# Interface edits in a nanobody against a cupin domain-containing protein

The target was a cupin domain-containing protein: MTDWLKSLSYFRDNLGADGKPFFMGMAHGSMTVELYKPVGRDLQMPHAQDELYIVIAGSGTFSKAGELRPFAPGDVIFVEAGLEHRFESFSEDFETWVIFWGPKGGEPA

The starting nanobody, numbered sequentially along its chain, was: QVQLVESGGGLVQAGGSLRLSCAASGRTSRIGIMGWFRQAQGKEREFVATINWIGGTTYYTNSVKGRFTISRDDATNTVYLQMNSLKPEDTAIYYCAAIGLGPGTDIFADGDYIYWGQGTQVTVSS

Predicted complex (target, then binder):
């Protein structure tokens, strides 16, 4: 039986242990939940699944398919599978949930 | 665009050593992880070793721990795989691979890597 509640501290305690600024701490079927805390620069490349960011802390600027938008704690950011995106700037305390789900190439609309 | 070029493969006797190189060129500023996969004849491509570009953390598949060492040269964007105490089961095409470092990345899964070299053959004779 999958543990259905995992604390933010559980994710934080596992972050960075293997040199990665992210940790996947929950999964069900195609869905995964990760904590992401980039340091300095966001080096990510497009992903095969649809994804959702839910900002825990910090502020900055997010780019998606060439469009820049500011973000703040509590914001929800959706990115379709395959689109170029990244956190272009972010405060030192920036931290976000990331949820991936669905098939490679994304869900049909 | 990122291009990866492997070199250093060849024929070697069991117990011998080889050093593979992988030079990255193009838009390399977004590379966060580089590493090596290998594919033996008739087998699926498998993870061998990776190095995190930030901080230099390394990972190895169990069958090569203690024998293979992955390293990098920041000035030339080149990753090396020093292969010692080679065994016939190490015979394979060795591929260099690269990806950015972000959420959703499984550094052990070849399907998550975006850029690939053409491969270099390593043959270990007994």
């Amino acid at each position: 039986m999958t543990d259905w509640l995992k604390s933010l501290s559980y994710f934080r305690d596992n972050l960075g242990a293997d040199g990665k600024p992210f940790f996947m701490g929950m999964a069900h079927g195609s869905m995964t939940v990760e904590l992401y805390k980039p340091v300095g620069r966001d080096l990510q490349m497009p992903h095969a699944q649809d994804e959702l960011y839910i900002v825990i802390a910090g502020s900055g600027t997010f780019s998606k398919a060439g469009e820049l938008r500011p973000f703040a704690p509590g914001d929800v950011i959706f990115v379709e599978a395959g689109l170029e995106h990244r956190f272009e700037s972010f405060s030192e305390d920036f931290e976000t949930w990331v949820i991936f789900w669905g098939p490679k190439g994304g869900e049909p609309a | 665009q990122v291009q990866l070029v492997e070199s250093g493969g060849g024929l070697v006797q069991a117990g011998g050593s080889l050093r593979l190189s992988c030079a990255a060129s193009g838009r390399t500023s977004r590379i966060g992880i580089m590493g090596w996969f290998r594919q033996a004849q008739g087998k699926e491509r498998e993870f061998v070793a990776t190095i995190n570009w930030i901080g230099g953390t390394t990972y190895y598949t169990n069958s090569v721990k203690g024998r293979f060492t992955i390293s990098r040269d920041d000035a030339t964007n080149t990753v090396y795989l020093q292969m010692n105490s080679l065994k016939p089961e190490d015979t394979a095409i060795y591929y260099c691979a690269a990806i950015g470092l972000g959420p959703g990345t499984d550094i052990f899964a070849d399907g998550d890597y975006i850029y690939w070299g053409q491969g270099t053959q390593v043959t270990v004779s007994s």

All structures and binding outcomes described here were computed, and none came from an assay.

## CDR3 and the neighbouring loops

The first candidate carried L101R in CDR3, and its complex was predicted to form less readily than that of the starting design. The binder's Leu101 had rested against target Pro21 and Phe22, with a main-chain hydrogen bond to Leu43. The arginine variant could not be placed reliably, perhaps because a long, charged side chain suited this nonpolar patch poorly.

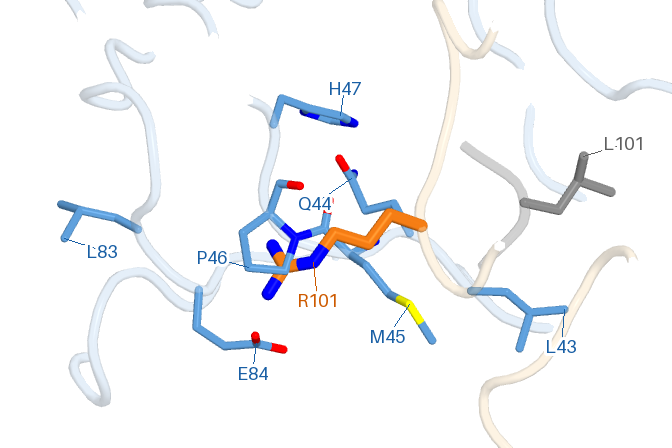
L101R is overlaid on the earlier pose, with the old side chain gray, the new one orange and target residues, including Leu43 and Met45, blue. These views use one predicted model apiece and draw its polar contacts as dashes; the discussion ignores those that don't recur across predictions.

The predicted effect of R30L in CDR1 was that binding became neither stronger nor weaker. The binder's Arg30 had lain against target Arg86, with like charges close by there and at Arg41. Leucine removed that repulsion but only grazed Arg86. Elsewhere, binder Pro103 gained contact with target Phe22, while binder Leu101 lost its hydrogen bond. These changes may have cancelled out, and the edit was not kept.

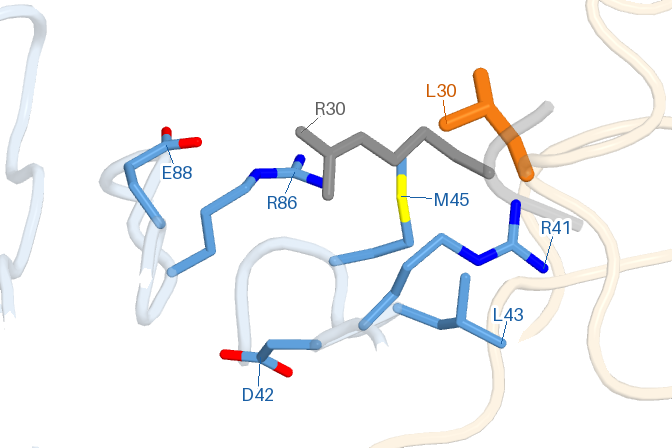
R30L is shown near target Arg41 and Arg86.

In the predictions, G100A with T105Y appeared to compromise binding. The binder's Gly100 had brushed target Leu43 and Met45, and its Thr105 had brushed Phe22. No dependable pose emerged after the edits. Either larger side chain might have crowded the loop.

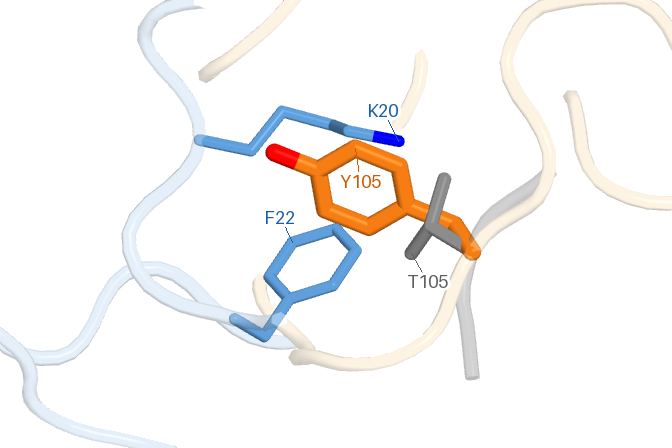
T105Y is overlaid on the earlier pose beside target Lys20 and Phe22.

The candidate combining L101D and Y115P was predicted to reduce affinity, and its placement was uncertain. Aspartate put a charge where leucine had met a nonpolar surface, while proline removed the aromatic ring that had lain against target Met45. Either edit could have been responsible.

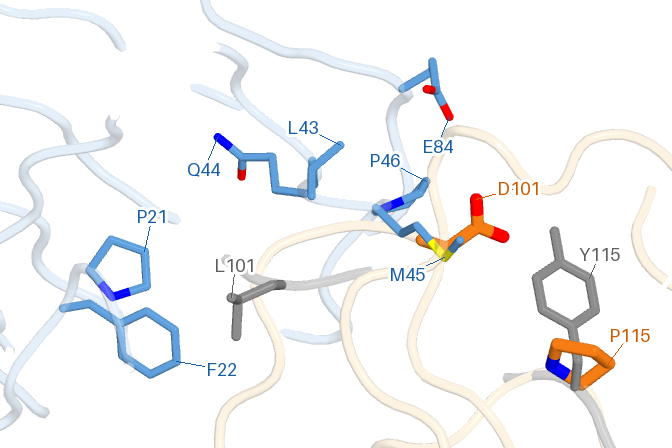
L101D and Y115P are overlaid on the earlier pose near target Pro21, Phe22 and Met45.

G100F with L101N gave a worse predicted binder, with no convincing bound arrangement. Phenylalanine added bulk where glycine had skimmed target Leu43 and Met45, and polar asparagine was probably a poor substitute for leucine against Pro21 and Phe22.

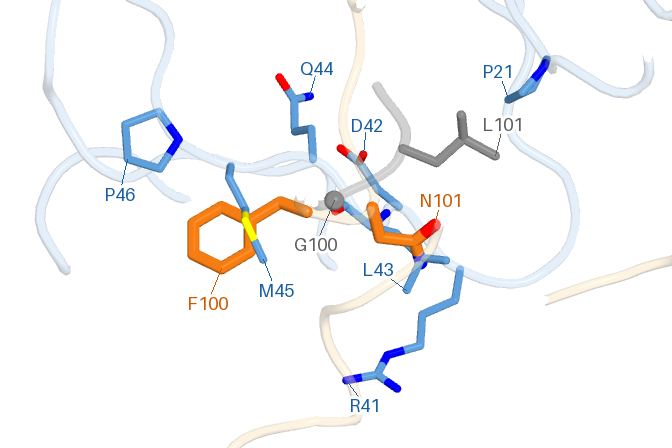
G100F and L101N are overlaid on the earlier pose near target Pro21, Leu43 and Met45.

With N52E and L101F, the complex was expected to form less readily. In CDR2, Asn52 had hydrogen-bonded to the backbone of target Gly19, and glutamate lacked its donor group. Phenylalanine kept binder position 101 nonpolar but altered its shape. Without a trustworthy pose the cause remained open, and the starting design was still the running best.

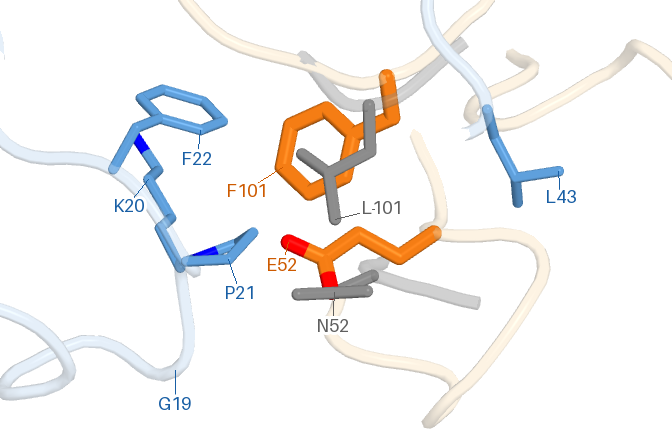
N52E and L101F are shown with target Gly19, Pro21 and Phe22.

## CDR3 around target Met45

The predicted effect of I99A was much stronger binding, and this candidate became the running best. Isoleucine and alanine both made only glancing contact with target Met45, so the contacts did not explain the gain. A smaller side chain may have let CDR3 settle more easily into its bound shape.

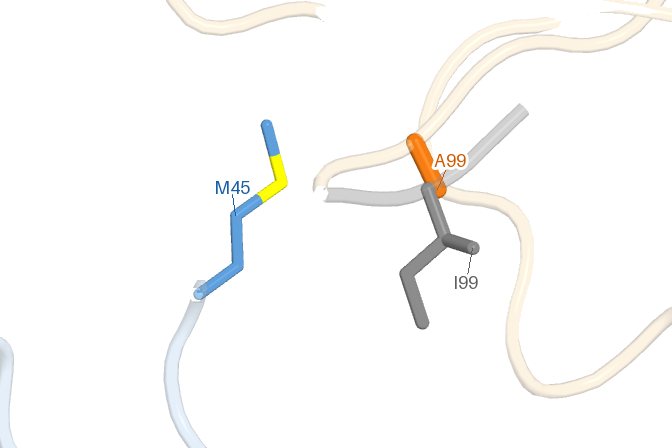
I99A is shown beside target Met45.

G32A with A99L appeared, in the models, to compromise binding severely. The binder's Gly32 and Ala99 had lightly touched target Leu43 and Met45, respectively, and the variant had no reliable pose. Renewed bulk at position 99 was a plausible cause, although the added methyl group in CDR1 could also have mattered.

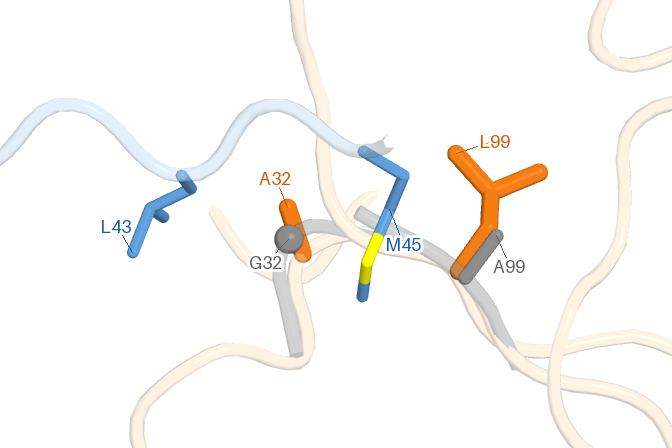
G32A and A99L are shown with target Leu43 and Met45.

Y59T with G102K was computed to reduce affinity sharply and left the binding geometry unresolved. The binder's Tyr59 had leaned on target Asp18 and hydrogen-bonded to its backbone, which threonine was probably too short to reach. Its Gly102 had passed close to target Phe22, Tyr36 and Gln44, where lysine may have lacked room.

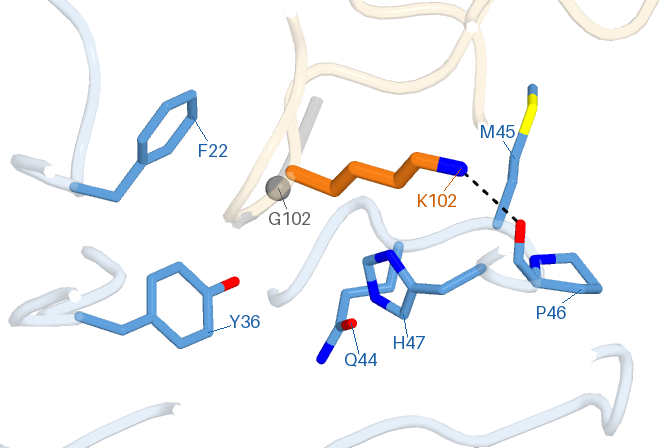
G102K is shown among target Phe22, Tyr36 and Gln44.

F108E with I114V gave a better predicted binder, and both edits joined Ala99 in the running best. Binder position 108 had no persistent target contact before or after, and Val114 lay against target Met45 as isoleucine had. Binder Tyr59 gained contact with target Lys20, but the improvement could not be assigned to either edit.

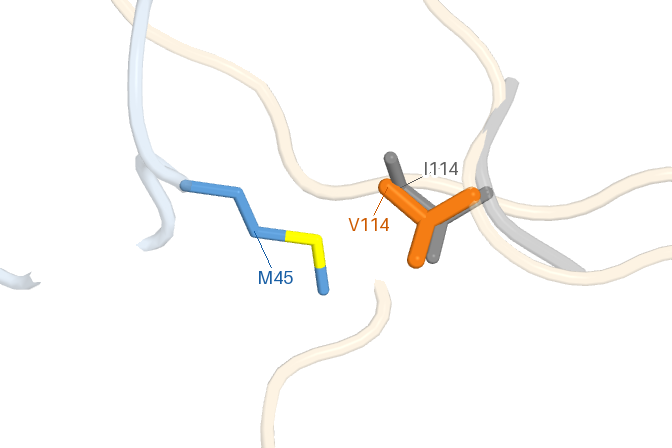
I114V is shown beside target Met45.

When the binder underwent G102V, its complex was predicted to form far less readily. Glycine's light contacts with target Phe22, Tyr36 and Gln44 gave way to an uncertain pose. This single edit, consistent with the earlier lysine candidate, suggested that the loop needed glycine's small size or backbone freedom.

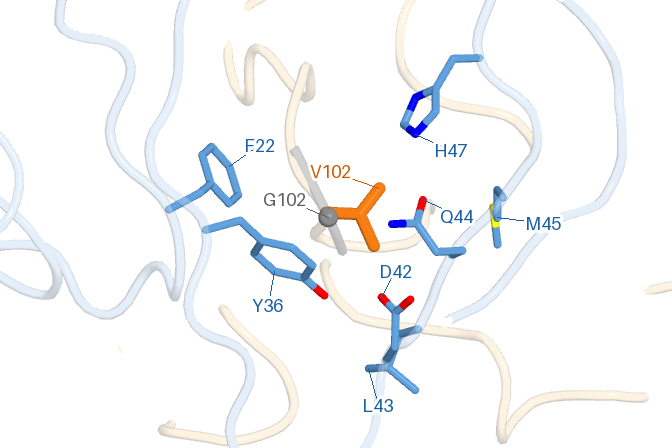
G102V is shown with target Phe22, Tyr36 and Gln44.

The expected effect of A99G with G111D was stronger binding, and both edits were carried forward. Binder Gly99 still only grazed target Met45. Whereas Gly111 had lacked a steady partner, Asp111 formed a salt bridge with target Lys104, and binder Ile54 gained contact with target Pro21. The charge pair offered a plausible explanation, but its effect was not separated from further shrinkage at position 99.

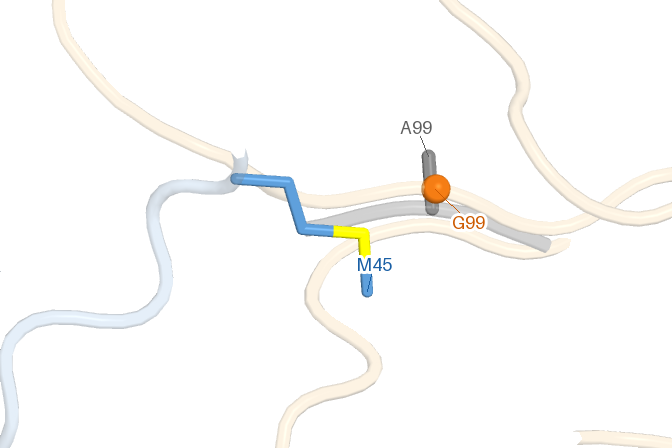
A99G is shown beside target Met45.

## The target surface from Asp18 to Phe22

As modelled, G100N with L101F appeared to compromise binding greatly. Binder Asn100 fitted against target Gln44 and Met45 and hydrogen-bonded to the Met45 backbone. Binder Phe101 covered target Lys20 as well as Pro21 and Phe22, but lost the main-chain bond to Leu43. In CDR2, Ile54 traded target Pro21 for Arg41, Asn52 lost its bond to Gly19, and Tyr59 lost its packing against Asp18. The larger side chains may have gained local contacts by displacing the neighbouring loop.

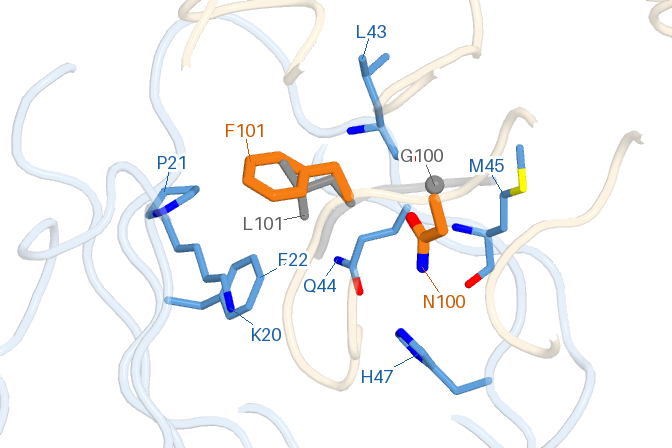
G100N and L101F are shown with target Lys20, Pro21, Phe22, Gln44 and Met45.

L101D with G104V was predicted to lower affinity greatly, and no credible pose was found. Aspartate again replaced a nonpolar contact with a charge. The backbone of binder Gly104 had hydrogen-bonded to target Glu34, an arrangement that a branched valine might have disturbed.

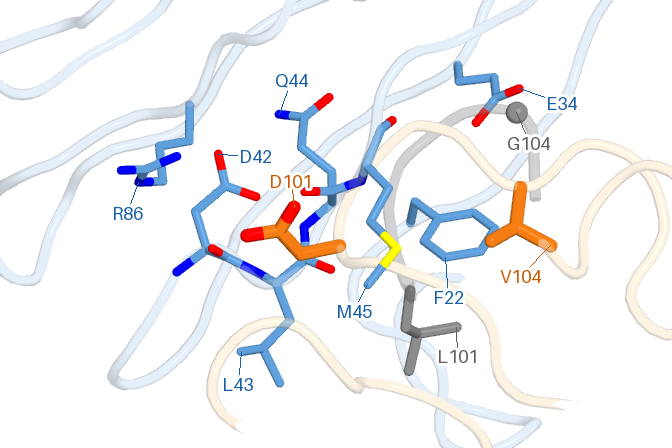
L101D and G104V are overlaid on the earlier pose near target Phe22, Glu34 and Leu43.

Y59D gave a worse predicted binder. Aspartate formed a salt bridge with target Lys20, but gave up tyrosine's packing against Asp18 and Lys20 and its hydrogen bond to the Asp18 backbone. The new charge pair apparently did not repay those losses.

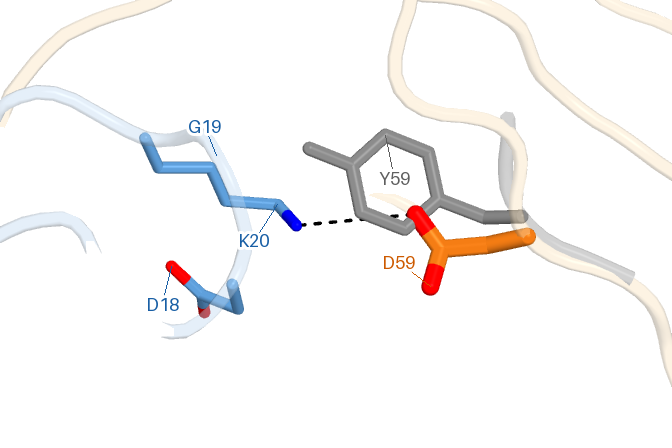
Y59D is shown with target Asp18, Gly19 and Lys20.

With L101A and V114I, the complex was expected to form much less readily. Binder Ala101 kept the main-chain bond to target Leu43 but no longer reached Pro21 or Phe22, while the restored Ile114 still met Met45. Binder Thr105 gained contact with target Phe22, but binder Asn52 and Ile54 lost their links to Gly19 and Pro21. The missing leucine packing seemed the likelier cause, although it was not isolated.

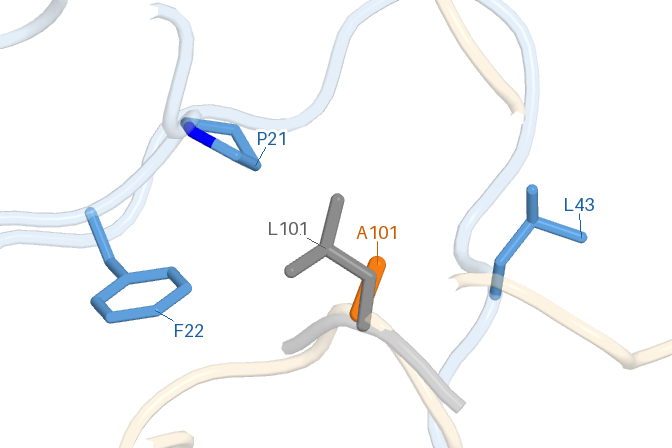
L101A is shown with target Pro21, Phe22 and Leu43.

## The target pocket around Tyr36

The computed effect of P103N was much weaker binding. Binder Pro103 had nestled among target Tyr36, Gln44, Val98 and Phe100, with its backbone hydrogen-bonded to His47. Asparagine kept that bond, lay against target Tyr36, Tyr53 and Val98, and added hydrogen bonds to Gln44, His47, Glu51 and Tyr53. Binder Thr105 gained contact with target Phe22, but binder Ile54, Tyr59 and Leu101 lost packing against Pro21, Asp18 and Phe22, respectively. The new bonds may not have offset the cost of burying an amide and losing proline's rigidity.

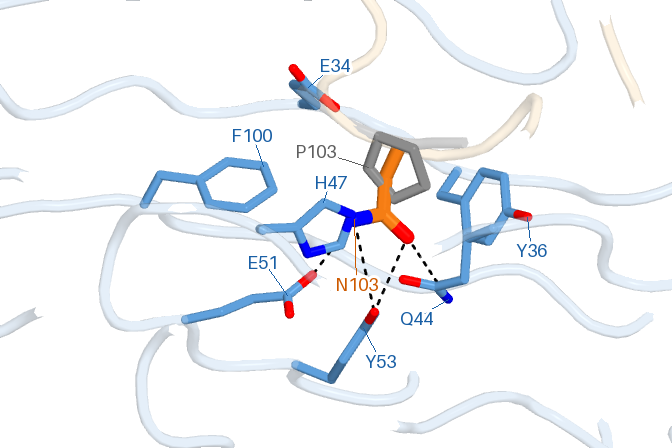
P103N is shown among target Tyr36, Gln44, His47, Glu51 and Tyr53.

## The interface as a whole

The best design overall carried I99G, F108E, G111D and I114V, and was predicted to bind far better than the starting nanobody, with a confidently modelled interface.

Its sequence was: QVQLVESGGGLVQAGGSLRLSCAASGRTSRIGIMGWFRQAQGKEREFVATINWIGGTTYYTNSVKGRFTISRDDATNTVYLQMNSLKPEDTAIYYCAAGGLGPGTDIEADDDYVYWGQGTQVTVSS

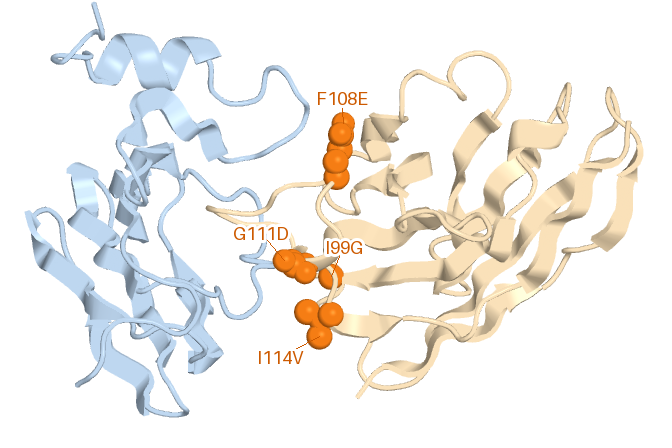
The final complex is shown with the target pale blue, the binder pale orange and the side chains that differ from the start as orange spheres.

The predictions favored an interface carried by CDR3, with Leu101 against target Pro21 and Phe22, Pro103 in the pocket around target Tyr36, and the Gly104 backbone bonded to target Glu34. They preferred glycine at binder position 102 and a small residue at 99. Binder Val114 and Tyr115 supplied nonpolar surface against target Met45, and an acidic residue at binder position 111 complemented target Lys104, although these positions were only edited in pairs. In CDR2, the favored designs kept the amide of Asn52, the aliphatic Ile54 and the aromatic Tyr59 along target residues 18 to 21.

The predictions disfavored every candidate that replaced binder Leu101 or enlarged its glycines at 100, 102 or 104, though most carried a second edit. They also disfavored new hydrogen bonds or salt bridges that came at the expense of existing packing.